The binder covered a patch of the lipopolysaccharide export system protein LptA made of several β-strands, their neighbouring loops and a small stretch of helix. Nonpolar side chains lay across this surface, with polar and charged ones among and around them. The binder was an 87-residue helical minibinder that met the target mainly through its first helix.

Target sequence: MKLSHLSLFLCLLAPSASWALTSDREQPIYIDSDQQNIDMKSNKVTFTGNVTLKQGSIHITADTLIVFRDAKTGELTELQGYGEPSHFSQKTDDGKTLKGQANTLVYKVKDDKLVMTTNAELHQDDSVIRGKVITYHISSQNLKADGGGKSGERVSTVIQPSQLEQK

Starting binder sequence: LEELERQVREVTSYLVNLMFREDGVARRMARLRRLAAAQGGPSPEIRRRMRALERRYAYLDRLYRRAYRRKERLDARLAAARRAQNQ

In silico complex, binder last:
């Protein structure tokens, strides 16, 4: 009974974190822009001018958005947003809002990975991460931030006391 | 010339819509494949849903290929019209 009981607890503890992100990615994608162009040879679509993207709770704004597609599967593979800055937001599983901004946003669909480059900021609740490059793995909620090395930019992290309550 | 440019914009918007609809179907199929793998293979229900999505994808792709050919023709006409205007 103990091994069966423990297995049940592990199964019950795992599921909830993934559902909100999975639910957003299952939703239709809506993009509005002033202009759009399809490059058939490179399998990409470029959206220009006051670009907004919505997918469930995911919102992106940018000056330019480029969308890449896998020619074999028909799946989108990558989204690139450019602005001064571009903005990203999403509601996380715990009901909180994740907000990011950077001049360049790259979302790698297969890896479920958002890379924010140049003047990057990521805000979750009262915590703020700043850097030249921030990588966020949405499913694991794992962050990596870099100051860009030779540029001299530094990583700044502000952690609110509520997130350090174990201390 | 303006009419051709309008028609190119309209067919481009239509192609973009079809592309995202194809992506949505492809992602649903990929999710069902992952679910089947997690269960040790596809159930009869998963197999039925997959075949329905495959038919929908094939339909969307036929529309996409037809619109793609139309866009190619419009692009050629627009290029020719612009050359004629510059003479």
């Amino acid at each position: 009974m103990k091994l069966s009981h423990l297995s049940l607890f592990l199964c019950l503890l795992a599921p909830s974190a993934s559902w909100a992100l999975t639910s957003d990615r299952e939703q239709p994608i809506y993009i509005d822009s002033d202009q759009q162009n399809i490059d058939m040879k490179s399998n990409k679509v470029t959206f220009t001018g006051n670009v907004t993207l919505k997918q469930g709770s995911i919102h992106i704004t940018a000056d330019t958005l480029i969308v890449f597609r896998d020619a074999k599967t028909g799946e989108l593979t990558e989204l690139q947003g450019y602005g001064e800055p571009s903005h990203f937001s999403q509601k996380t599983d715990d009901g909180k809002t994740l907000k990011g901004q950077a001049n360049t946003l790259v979302y790698k669909v297969k890896d479920d990975k958002l890379v924010m480059t140049t003047n990057a900021e990521l805000h979750q609740d009262d915590s703020v991460i700043r850097g030249k490059v921030i990588t966020y793995h949405i499913s694991s909620q794992n962050l990596k931030a870099d100051g860009g090395g030779k540029s001299g930019e530094r990583v700044s992290t502000v952690i609110q006391p509520s997130q350090l309550e174990q201390k | 010339l303006e009419e051709l440019e309008r028609q190119v914009r309209e067919v481009t918007s239509y192609l973009v819509n079809l592309m995202f609809r194809e992506d949505g179907v492809a992602r649903r199929m990929a999710r069902l494949r992952r679910l089947a793998a997690a269960q040790g293979g596809p159930s009869p229900e998963i197999r039925r849903r997959m075949r329905a999505l495959e038919r929908r994808y094939a339909y969307l792709d036929r529309l996409y290929r037809r619109a793609y050919r139309r866009k190619e023709r419009l692009d050629a006409r627009l290029a020719a019209a612009r050359r004629a205007q510059n003479q």

All structures here were modelled, and every effect on binding is a prediction drawn from them rather than a measurement.

## Mutant 1: Y57L

Computed binding went down with Y57L. The binder's Tyr57, in helix 2, had brushed the target's Arg69, Thr73 and Gly74, whereas leucine kept only a faint contact with Thr73. Leucine is shorter and has no hydroxyl, so it probably could not reach as far across this polar patch. The starting design remained the running best.

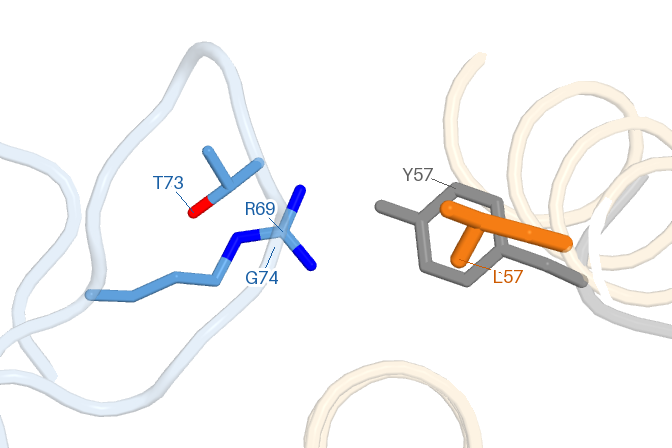
Y57L, with the old side chain in gray, the new one in orange, and the target's Arg69, Thr73 and Gly74 in blue. Dashes in these pictures mark polar contacts in a single prediction; the text counts only contacts that most of the models share.

## Mutant 2: S13A

S13A left computed binding about where it was. Ser13, in binder helix 1, had formed a hydrogen bond with the target's Gln36, which alanine only grazed. The bond seemed to be worth little, as is common when water can serve as an alternative partner. Serine was retained.

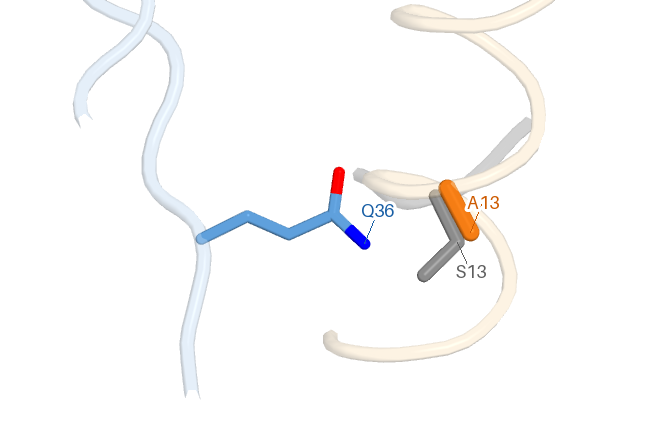
S13A beside the target's Gln36.

## Mutant 3: Q85A

Computed binding held steady after Q85A. Near the end of binder helix 2, neither glutamine nor alanine made lasting contact with LptA. Elsewhere, the binder's Arg27 settled against the target's Glu75 without evident benefit, and the mutation was not kept.

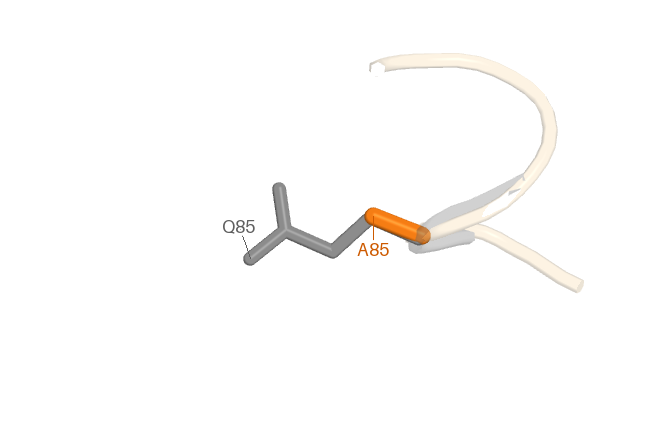
Q85A, with the old binder laid onto the new pose and no target residue near enough to draw.

## Mutant 4: L15A

With L15A, computed binding went up. Leu15, in binder helix 1, had rested against the target's Ile38, which alanine hardly reached. However, Tyr68 in binder helix 2 now packed against Ile38 and formed a hydrogen bond to the backbone of the target's Met40.

Trimming the leucine plausibly made room for helix 2 to engage. A side chain can touch the target and still obstruct a better arrangement of its neighbours. This mutant became the running best.

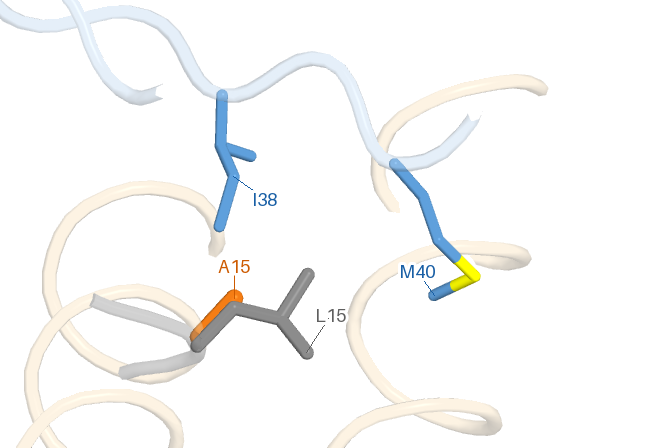
L15A with the target's Ile38 and Met40.

## Mutant 5: S13A

Tried again on the L15A background, S13A made no real difference to computed binding. Here the binder's Ser13 only skimmed the target's Gln36, and alanine did likewise, so there was apparently little to lose. The binder's Glu22 gained packing against the target's Arg69, but the running best stayed as it was.

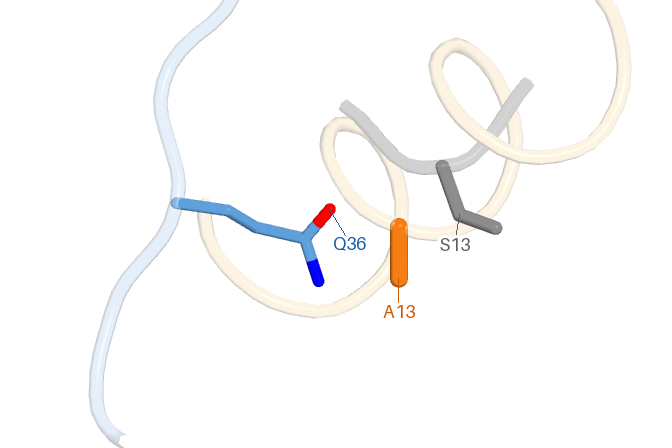
S13A and the target's Gln36.

## Mutant 6: R27K

Computed binding was essentially unchanged by R27K. Arg27, in binder helix 1, had made glancing contacts with the target's Arg25, Glu26 and Glu75, and lysine made equally light ones with Glu75 and Val109. The binder's Ser13 also gained a hydrogen bond to the target's Gln36, and its Asp23 packed against the target's Glu75. Either positive side chain seemed adequate at this loosely engaged position, and arginine stayed.

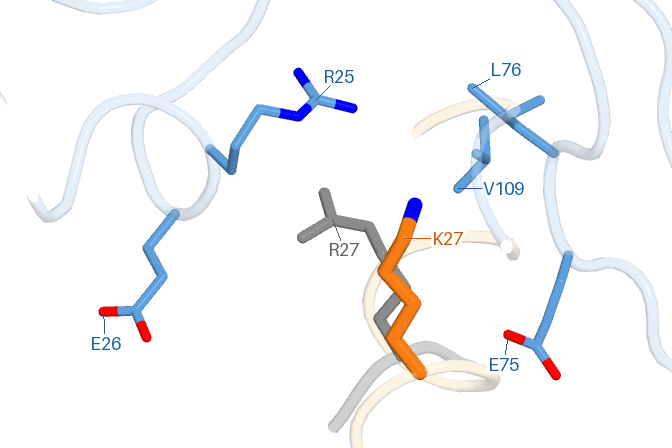
R27K among the target's Arg25, Glu26, Glu75, Leu76 and Val109.

## Mutant 7: Y68F

Y68F brought computed binding down. The binder's Tyr68 had lain against the target's Ile38, Asp39 and Met40 and hydrogen-bonded to the Met40 backbone. Phenylalanine still packed against Ile38 and Met40 but lost the bond and the Asp39 contact, while the binder's Tyr64 came away from Ile38.

The two side chains differ only by a hydroxyl, so that group probably helped hold this part of helix 2 in place. Tyrosine was retained.

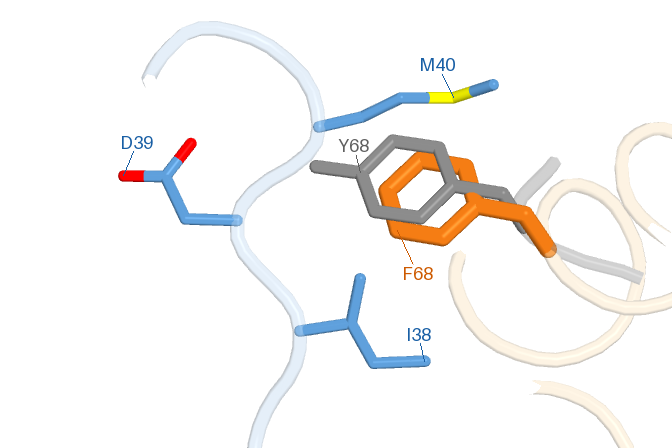
Y68F with the target's Ile38, Asp39 and Met40.

## Mutant 8: M19K

Computed binding fell sharply with M19K. Met19, in binder helix 1, had packed against the target's Val45 and Arg69. The mutant could not be placed reliably on LptA, so its contacts offered no explanation. Chemistry suggested one: a positive charge would be poorly accommodated between a nonpolar valine and a positive arginine. The mutation was dropped.

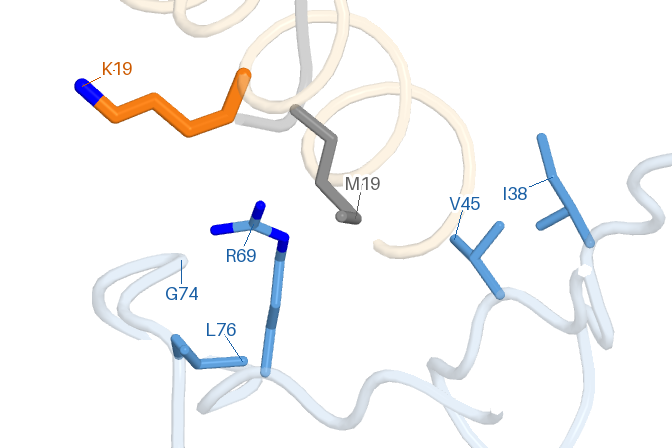
M19K with the target's Ile38, Val45, Arg69, Gly74 and Leu76.

## Mutant 9: M19E

M19E also sent computed binding far down. Methionine's packing against the target's Val45 and Arg69 again gave way to a pose too uncertain to interpret. Glutamate could in principle have paired with Arg69, yet both signs of charge fared badly at binder position 19. The likely common cause was the cost of stripping water from a charged group in largely nonpolar surroundings. The running best was unchanged.

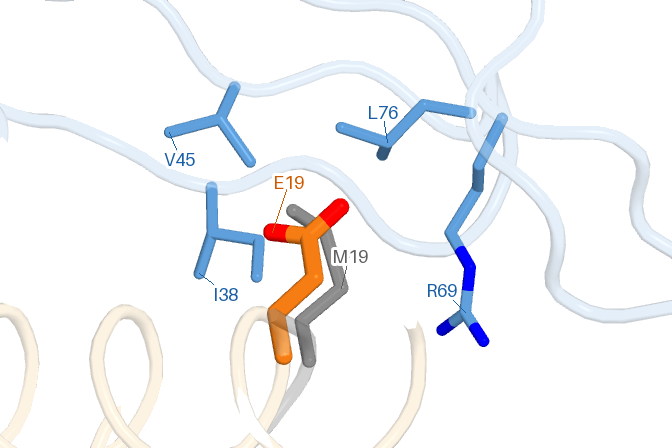
M19E laid onto the earlier design's pose, with the target's Ile38, Val45, Arg69 and Leu76.

## Mutant 10: D23Q

After D23Q, computed binding dropped steeply. Asp23, in binder helix 1, had packed against the target's Leu76 and hydrogen-bonded to its backbone. Glutamine lay against Glu75 and Leu76 but made no such bond. The binder's Tyr57 also lost the hydrogen bond to the target's Arg69 and the packing against Gly74 that it had in the running best.

Aspartate's short carboxylate is well suited to accepting a bond from a backbone NH. The longer, neutral glutamine may have missed that geometry and displaced nearby contacts, and it was not kept.

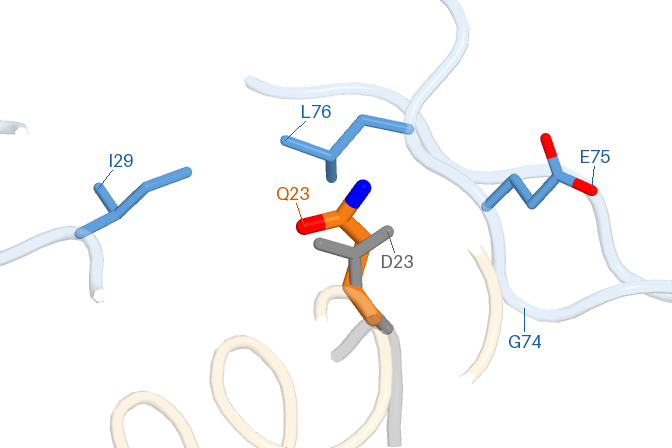
D23Q with the target's Ile29, Gly74, Glu75 and Leu76.

## Mutant 11: A26M

A26M drove computed binding down by a large margin. Ala26, in binder helix 1, had sat against the target's Glu75. Methionine kept that contact and extended to Thr73, but the binder's Tyr57 again lost its bond to the target's Arg69 and its packing against Gly74. The long side chain probably wedged the binder away from this loop. Alanine stayed.

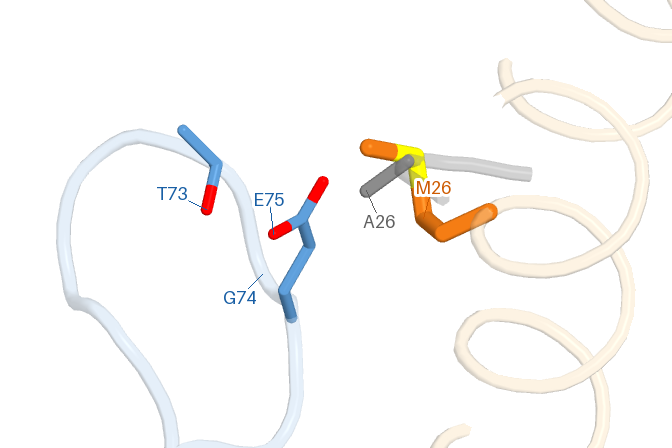
A26M beside the target's Thr73, Gly74 and Glu75.

## Mutant 12: A26V

Computed binding went down with A26V, though less than with methionine. Like alanine, valine rested against the target's Glu75. However, the binder's Asp23 lost its bond to the target's Leu76 backbone, and its Tyr57 left the target's Gly74. Both larger residues at position 26 thus cost contacts elsewhere, which suggested a tight space. Valine was not adopted.

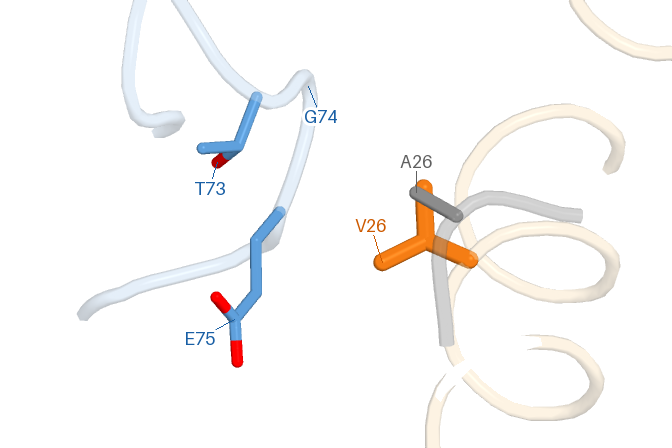
A26V beside the target's Thr73, Gly74 and Glu75.

## Mutant 13: D23G

D23G lowered computed binding. With no side chain, binder position 23 lost both its packing and its hydrogen bond to the target's Leu76, and merely grazed Gly74. Glycine may also have loosened the helix. The decline was smaller than with glutamine, perhaps because both mutations removed the bond but only glutamine added bulk that disturbed the binder's Tyr57. Aspartate was retained.

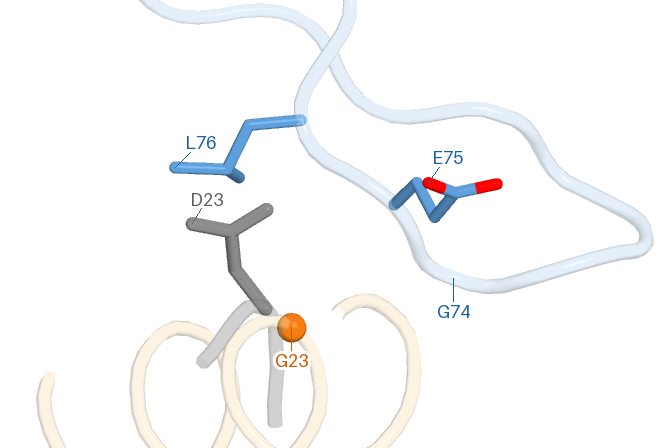
D23G with the target's Gly74, Glu75 and Leu76.

## Mutant 14: R65K

Computed binding scarcely moved with R65K. At this position in binder helix 2, arginine and lysine each made only slight contact with the target's Met40. The exchange preserved a long, positive side chain, which probably explained the indifference. It was not carried forward.

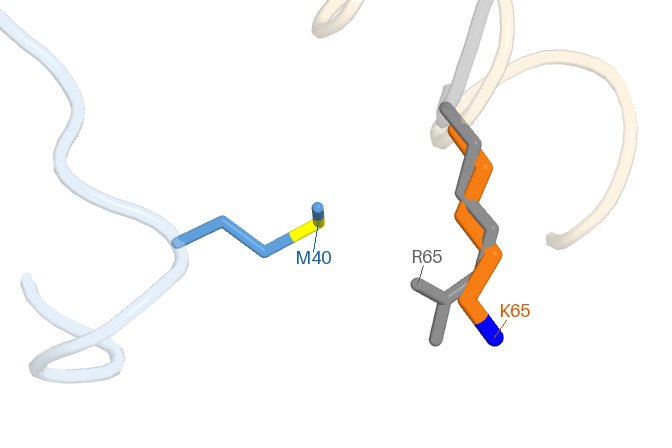
R65K near the target's Met40.

## Mutant 15: M19Y

M19Y sent computed binding up. The binder's Tyr19 preserved methionine's packing against the target's Val45 and Arg69 and added Ile38, Asn43 and Leu76. It also hydrogen-bonded to the target backbone at Asn43, Val67 and Arg69. The binder's Tyr57 lost its bond to Arg69, so that bond was evidently not essential.

Tyrosine likely suited the site because its ring covered nonpolar side chains while its hydroxyl reached backbone groups, without the charge of lysine or glutamate. L15A+M19Y became the running best.

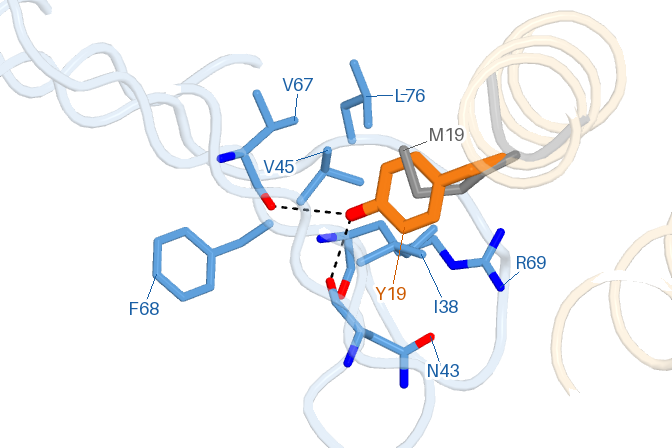
M19Y among the target's Ile38, Asn43, Val45, Val67, Phe68, Arg69 and Leu76.

## Mutant 16: V16I

V16I kept computed binding about level. Val16, in binder helix 1, already nestled against the target's Gln36, Ile38, Val45 and Phe47. Isoleucine held those contacts and reached the target's Asn37, as did the binder's Thr12. Either branched, nonpolar residue seemed to fill the site well enough, and valine stayed.

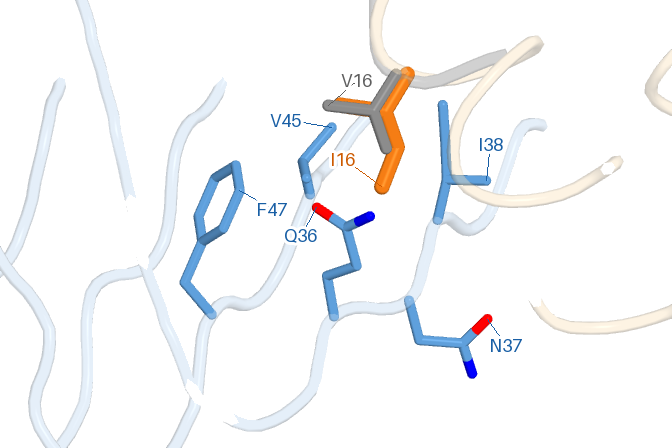
V16I with the target's Gln36, Asn37, Ile38, Val45 and Phe47.

## Mutant 17: R28Y

No appreciable shift in computed binding followed R28Y. Neither residue at this position in binder helix 1 had a persistent contact with LptA, so the new ring apparently had nothing to cover. The binder's Tyr57 lost its packing against the target's Gly74 at no clear cost. The mutation was not kept.

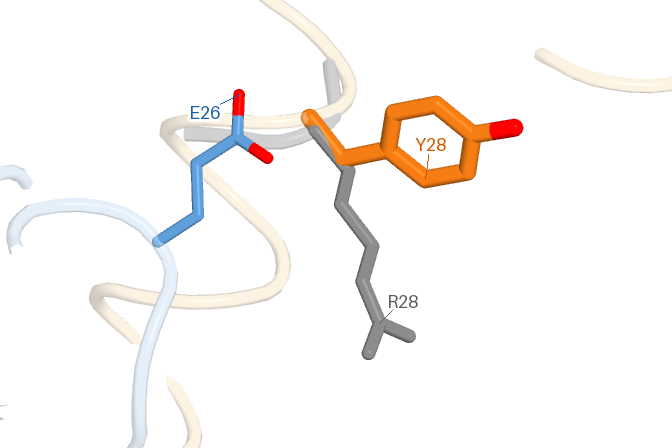
R28Y with the target's Glu26.

## What LptA wanted from a binder

The overall best design was L15A+M19Y. Its computed binding was far above that of the starting design, and its interface was predicted with confidence.

Final binder sequence: LEELERQVREVTSYAVNLYFREDGVARRMARLRRLAAAQGGPSPEIRRRMRALERRYAYLDRLYRRAYRRKERLDARLAAARRAQNQ

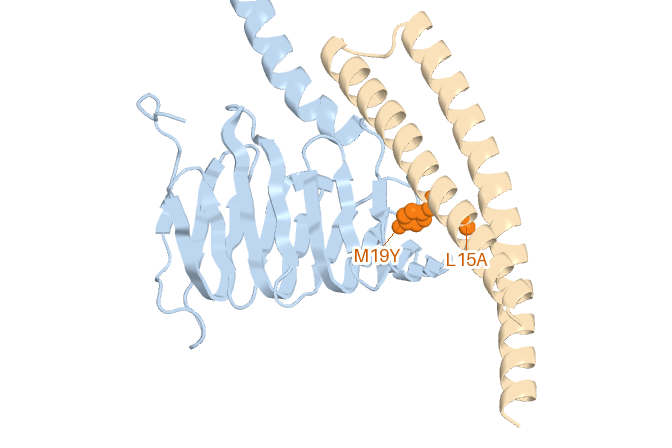
The whole final complex, with LptA in pale blue, the binder in pale orange, and the side chains changed by L15A+M19Y as orange spheres.

The predictions favored an uncharged core on binder helix 1. Position 16 took valine or isoleucine against the target's Ile38, Val45 and Phe47, and position 19 did best with tyrosine, which combined broad packing with backbone hydrogen bonds. The binder's Phe20 covered the target's Ile29, Ile31, Phe47, Val67 and Leu76, while its Glu22 and Arg31 formed salt bridges with the target's Arg69 and Glu26, respectively. Those three binder residues were never mutated, so their roles rested on the modelled contacts alone.

Around that core, the predictions favored side chains that bonded to the target's backbone: the binder's Asp23 to Leu76, and its Tyr68 to Met40. They also preferred tyrosine over leucine at binder position 57, and alanine at positions 15 and 26, where a small residue seemed to let other contacts form.

The changes to avoid in the binder were a charge at position 19, extra bulk at 26, glutamine or glycine at 23, and loss of the hydroxyl at 68. The mutations tried at positions 13, 27, 28, 65 and 85 made little difference to computed binding.